Fitting an antibody to a DUF722 protein

A tryptophan sits on one helix of the target, a DUF722 domain-containing protein, with hydrophobic side chains beside it and charged ones around them. The binder facing this site is an antibody Fv, made of heavy and light variable domains.

Target sequence: MADRIDSILRDYFSGRLELKIKQREYEIRNDRGPTDENIGGGKALNKHNRPVEDMRIRIDEDGYYKKLMKQKEDIERWIATFEPEKQKVVRYYYASKAVTWTKVAQQFHISESTAKSWRVEIKHILATVL

Starting design: VH: QVQLQESGPGLVKPSETLSLTCTVSGFSVSDYHLHWVRQAPGKGLEWLGVIHKNGRTDYNTPFTSRLTISVDTSKNQFSLKLSSVTAADTAVYYCARSASLRFDHWGQGTLVTVSS VL: EIVLTQSPDFQSVTPKEKVTITCRASQSGDAFLHWYQQKPDQSPKLLIKHASMLHSGIPSRFSGSGSGTDFTLTINSLEAEDAATYYCQQHGLSTSTFGQGTKLEIK

Backbone model:
């Protein structure tokens, strides 16, 4: 049964969180605003063009972008605290919904019970800090 | 199997440097955070400091000027040096490792006595 | 810097009684609280990890609870072998600290 922590881990390890971050950055970079009057052929008057430094600031200050980046940074910070073998198991399991506990047990030469107990511990820690 | 074993002199003179080594087996020192903890006779546990798996160190505030923790990855060892010792530094010294924000293995401890 | 204060410092208890030991952190933070048992001339032994998770091989009469700044170790139906000193520990990303200890003796 999936819960909030399962969803967070799935988004992170499947690559979906990173895709969301890049998609939001793209949306901000392509916000043309009321003064963007694209005329056929892609010609635009760039009176409101922001320098590279200004665009980076605009992205970094965006509320949704900050939320996604904080989530990514928090996950990475806490995952880095776990035992190496537990990190590998969690990465493997959450990479795709097609990964079964049988595949995990075979891949890492541990019992399914052990793999599931490591997941329970990791989820407990993350539920406390995320 | 994971093991940590402290070694070093059991007697150190005041003003000298206390030096201990923790030899580990069953894991690489580069994969875990490595700690020193001490316990004066009849007293509680006192955390001294850590060397993180990335090489950074953090020391308990009273020890920042006297304590050095270092690692030797080629020997799979880490060490403690505590300078300018006094009788107050007499204690059992433990090495320990941590992962998942908890200590999971401890050494057996070694008594160090600071005496003239 | 986080200070952990345990209560009581010492308790004399009767076998089969329920025993409660508390640990209070001076502030909350991104850190976890653990409980250890230490018998004379031995290294500390992990009982409860991450506030409430029973460590492998520890009898079910031990339990932990709490969050934030207030934490409790409970021993349901004390056994004679539980006479020991108990420590709470808070472990953060960079540092760790221990409570002063609670000594339990059997009446």

Binder residues carry the prefix H: or L: for their chain, and target residues have none. Numbering is sequential along each chain. Every candidate is made from, and compared with, the best design so far, called the working design. All structures, gains, losses and ties here are computed estimates, not measurements.

Problem: What does glutamate in place of H:Leu101 do? This leucine, in the third heavy-chain loop, rests against Trp78 and Thr81.

Solution: The result is a large predicted loss, and the candidate has no reliable position on the target. A charge pressed against the tryptophan probably gives up water without finding a partner.

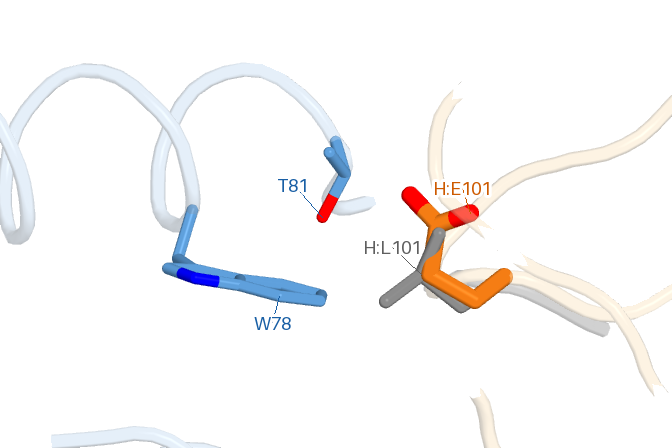
Glutamate in place of H:Leu101 near Trp78 and Thr81, with the old side chain gray, the new one orange and target residues blue. Only one of the repeated predictions is pictured each time, with dashes for its possible hydrogen bonds; the text follows the consensus of the predictions, so the two can differ.

Problem: How does asparagine in place of L:Met53 fare? The methionine, in the second light-chain loop, lies against Glu121 and His124.

Solution: This candidate is expected to be a much weaker binder. Its pose is uncertain, but a short polar amide likely cannot cover the surface that methionine reaches.

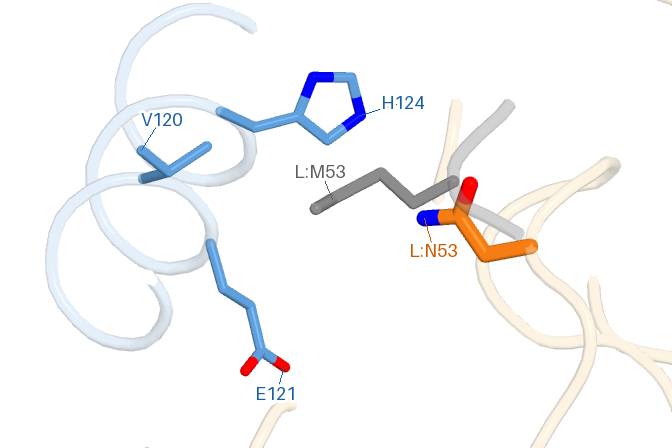
Asparagine in place of L:Met53, near Val120, Glu121 and His124.

Problem: What about asparagine in place of each of H:Ser100, H:Arg102 and H:Asp104, plus isoleucine in place of L:Leu93? The serine hydrogen-bonds to Glu83 and, backbone to backbone, to Thr81. The arginine forms salt bridges with Glu83 and Glu121 but sits near Lys86. The aspartate lies near Glu83, and the leucine contacts Arg77 and Trp78.

Solution: The candidate is predicted to bind far worse. With no dependable structure, the loss cannot be traced to any one substitution.

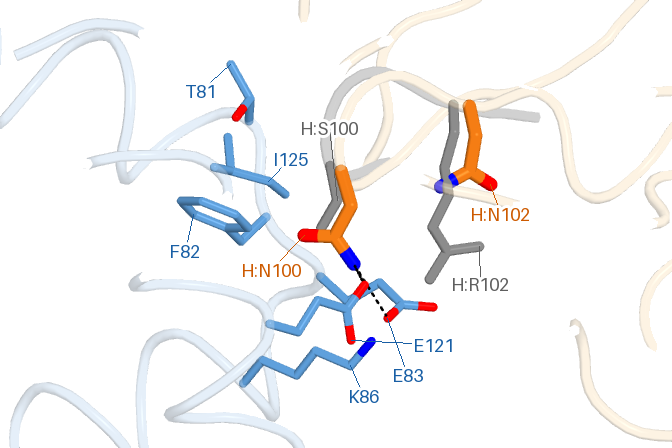
Asparagines in place of H:Ser100 and H:Arg102, near Thr81, Glu83, Lys86 and Glu121.

Problem: What follows from glycine in place of H:Leu101, glutamate in place of L:Asp30, leucine in place of L:Phe32 and asparagine in place of L:Ser94? H:Leu101 contacts Trp78 and Thr81, and the aspartate also meets Trp78. The phenylalanine covers Ile125, Thr128 and Val129, while the serine has no lasting contact.

Solution: This is a predicted gain, and the candidate becomes the working design. L:Leu32 keeps the phenylalanine's partners and adds Trp78, and L:Asn94 hydrogen-bonds to Arg77. H:Gly101 only grazes Thr81, and L:Glu30 lies near the similarly charged Asp74. Elsewhere, H:His33 settles against Thr81 and H:Lys53 against Ala80, while H:Arg56 nears Arg77. Smaller central side chains may let the loops seat better, though this candidate cannot apportion the credit.

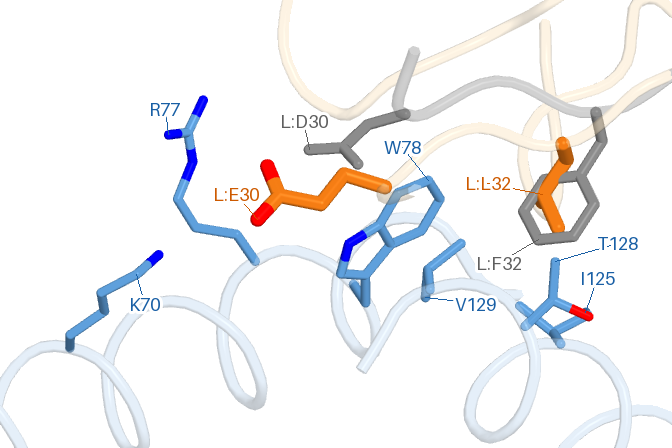
Leucine in place of L:Phe32 and glutamate in place of L:Asp30, near Lys70, Arg77, Trp78, Ile125, Thr128 and Val129.

Problem: What is the effect of isoleucine in place of L:Glu30, the first-loop residue close to Asp74?

Solution: The candidate is predicted to bind worse. Isoleucine merely brushes Trp78 and Val129. Removing a possible repulsion does not explain a loss, but the acid may have been favorable near Lys70.

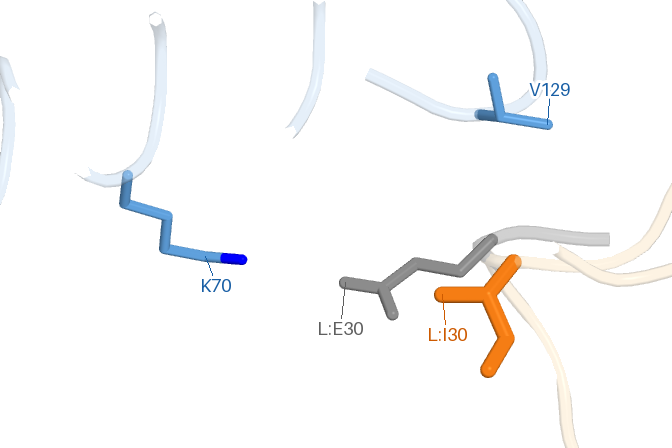
Isoleucine in place of L:Glu30, near Lys70 and Val129.

Problem: How about asparagine in place of both H:Tyr32 and L:Ser52, valine in place of L:Ala31 and tryptophan in place of L:Asn94? The tyrosine rests on Pro84, and L:Asn94 bonds to Arg77. The serine skims His124, and the alanine skims Trp78, Thr128 and Val129.

Solution: A large predicted loss follows, with no trustworthy pose. Losing the ring on Pro84 or the bond to Arg77 could each contribute.

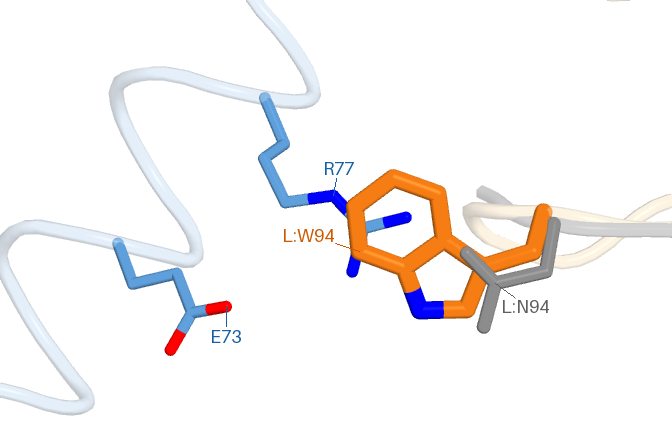
Tryptophan in place of L:Asn94, overlaid on the earlier design's pose near Glu73 and Arg77.

Problem: What happens with proline in place of H:Gly101, glutamate in place of H:Arg102, valine in place of L:Ala31 and isoleucine in place of L:Leu93? The glycine and alanine touch the target only lightly. The arginine pairs with Glu83 and Glu121, and the leucine lies on Arg77 and Trp78.

Solution: This is expected to be a far weaker binder, and its placement is unresolved. An acid facing two glutamates is one suspect, and proline's constrained backbone is another.

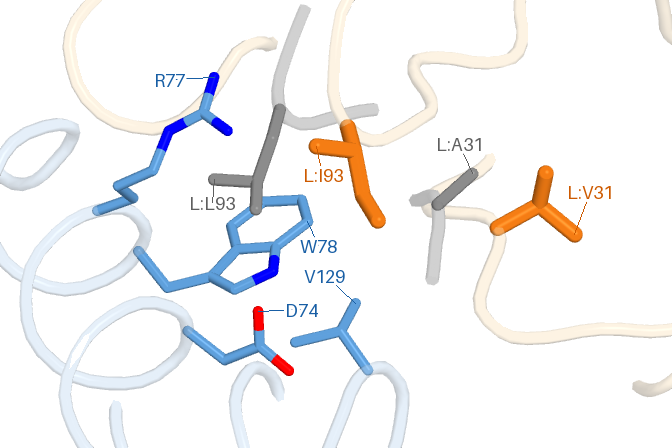
Isoleucine in place of L:Leu93 and valine in place of L:Ala31, overlaid on the earlier design's pose near Asp74, Arg77, Trp78 and Val129.

Problem: What does phenylalanine in place of L:Leu32 do? This restores the starting residue where leucine contacts Trp78, Ile125, Thr128 and Val129.

Solution: The candidate is predicted to bind much worse and finds no convincing pose. This lone reversal shows that leucine matters in the working design, probably because a larger, rigid ring fits the patch poorly.

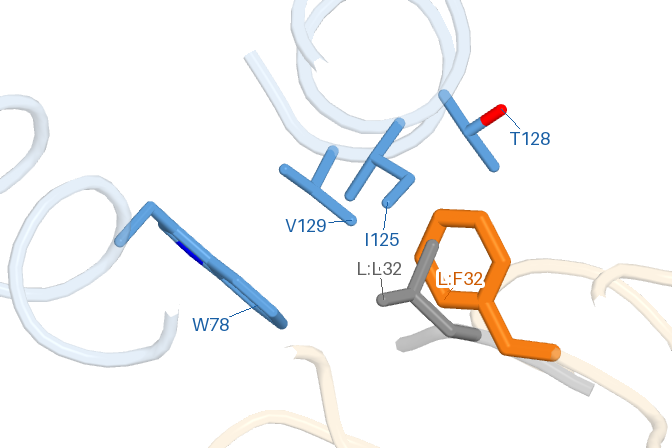
Phenylalanine in place of L:Leu32, near Trp78, Ile125, Thr128 and Val129.

Problem: What comes of glycine in place of H:Ser100 and threonine in place of L:Leu93? The serine shares a backbone hydrogen bond with Thr81, and the leucine leans on Arg77 and Trp78.

Solution: The predicted loss is large, and the bound arrangement is unclear. Glycine may loosen the loop, and threonine offers less hydrophobic surface, but the two effects cannot be separated.

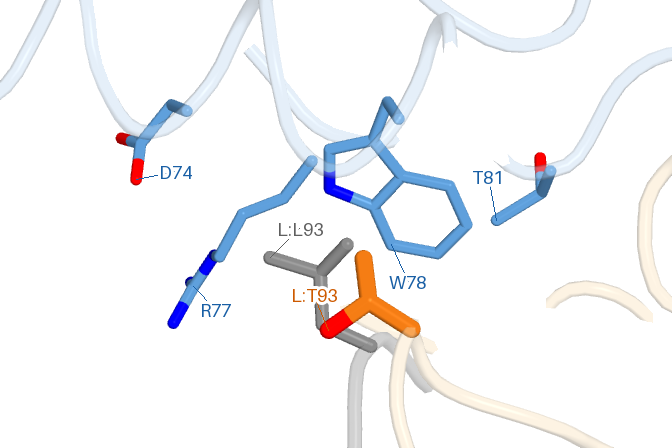
Threonine in place of L:Leu93, near Asp74, Arg77, Trp78 and Thr81.

Problem: How does glutamate in place of L:Lys49 fare? This framework lysine forms a salt bridge with Glu121.

Solution: The candidate is expected to be a weaker binder. The new glutamate stays near Glu121, so attraction likely turns into repulsion.

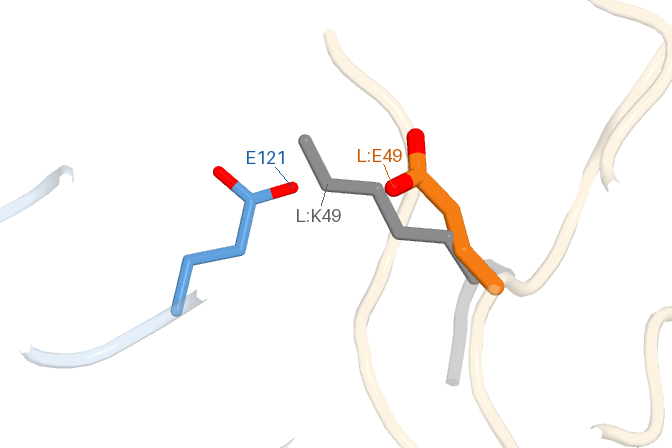
Glutamate in place of L:Lys49, near Glu121.

Problem: What about methionine in place of L:His91, a third-loop residue that only grazes Trp78?

Solution: It is predicted to bind better and becomes the working design. Methionine touches Trp78 just as lightly, so its own contacts do not explain the gain. L:Glu30 now forms a salt bridge with Lys70, which suggests an indirect adjustment of the loops.

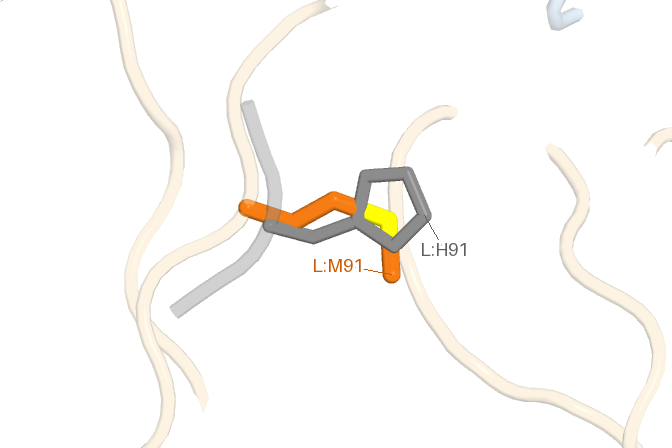
Methionine in place of L:His91, with no target residue close enough to be drawn.

Problem: What is the effect of tyrosine in place of L:Ala31, which skims Thr128 and Val129?

Solution: Predicted binding is essentially unchanged, so the working design keeps alanine. Tyrosine makes the same faint contacts, and its ring probably points away from the target.

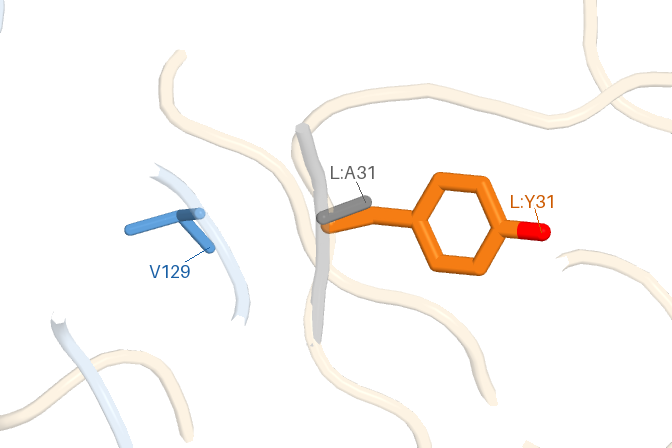
Tyrosine in place of L:Ala31, near Val129.

Problem: What follows from tryptophan in place of H:Tyr32, glutamate in place of H:Asp58 and glycine in place of both L:Ala31 and L:Met53? The tyrosine contacts Pro84, and the methionine contacts Glu121 and His124. The alanine skims Thr128 and Val129, and the aspartate has no regular partner.

Solution: This is a predicted loss. Tryptophan covers Glu83 and Pro84, H:Glu58 and L:Gly31 make only faint contacts, and H:His33 gains a hold on Ala80. However, L:Gly53 loses touch with the target, H:Asp31 leaves Pro84, and L:Glu30 parts from Lys70 and Asp74. Removing the methionine is a plausible cause, given the earlier result with asparagine there.

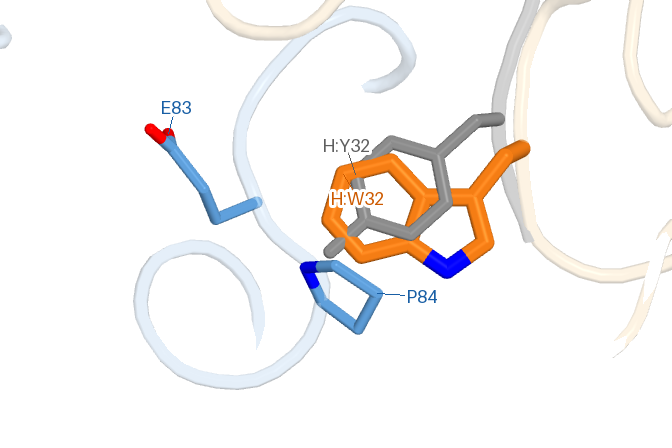
Tryptophan in place of H:Tyr32, near Glu83 and Pro84.

Problem: What happens with serine in place of H:Lys53 and asparagine in place of H:Arg102? The lysine hydrogen-bonds to the backbone of Ala80. The arginine bridges Glu83 and Glu121, close to Lys86.

Solution: The candidate is expected to be a stronger binder and becomes the working design. Neither new residue keeps a contact with the target, but H:His33 now bonds to the Ala80 backbone, and H:Asp104 is no longer close to Glu83. Relief from like-charge crowding may outweigh the lost salt bridges, though neither substitution is tested alone.

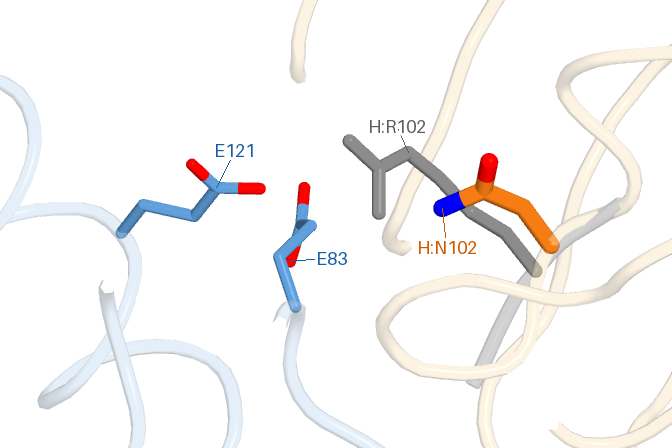
Asparagine in place of H:Arg102, near Glu83 and Glu121.

This working design is the best overall: VH: QVQLQESGPGLVKPSETLSLTCTVSGFSVSDYHLHWVRQAPGKGLEWLGVIHSNGRTDYNTPFTSRLTISVDTSKNQFSLKLSSVTAADTAVYYCARSASGNFDHWGQGTLVTVSS VL: EIVLTQSPDFQSVTPKEKVTITCRASQSGEALLHWYQQKPDQSPKLLIKHASMLHSGIPSRFSGSGSGTDFTLTINSLEAEDAATYYCQQMGLNTSTFGQGTKLEIK

It carries H:Ser53, H:Gly101, H:Asn102, L:Glu30, L:Leu32, L:Met91 and L:Asn94. It is predicted to bind far better than the starting design, and its interface is modelled with confidence.

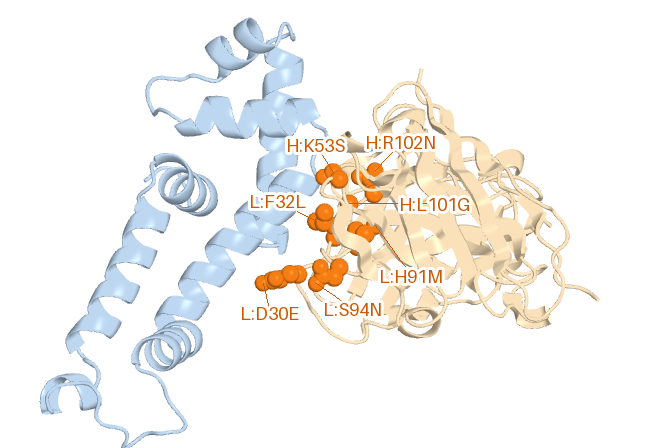
The whole final complex, with the target pale blue, the binder pale orange and side chains that differ from the start as orange spheres.

For this target, the predictions favor aliphatic side chains at the center: L:Leu32 against Trp78, Ile125, Thr128 and Val129, and L:Met53 along Val120, Glu121 and His124. L:Leu93 on Arg77 and Trp78 and H:Tyr32 on Pro84 also look worth keeping, though they are only replaced alongside other residues.

Around that center, they favor matched polar partners. L:Lys49 pairs with Glu121 and L:Glu30 with Lys70. Hydrogen bonds link L:Asn94 to Arg77, L:His50 to Glu121 and His124, H:His33 to Ala80, and H:Ser100 to Thr81 and Glu83. The best combination also has small, neutral residues at H:101 and H:102 and methionine at L:91.

The predictions argue against an acid at H:101 or L:49, phenylalanine at L:32, isoleucine at L:30 and a short side chain at L:53. They also suggest judging each salt bridge by its surroundings, since one that comes with nearby like charges may be dispensable.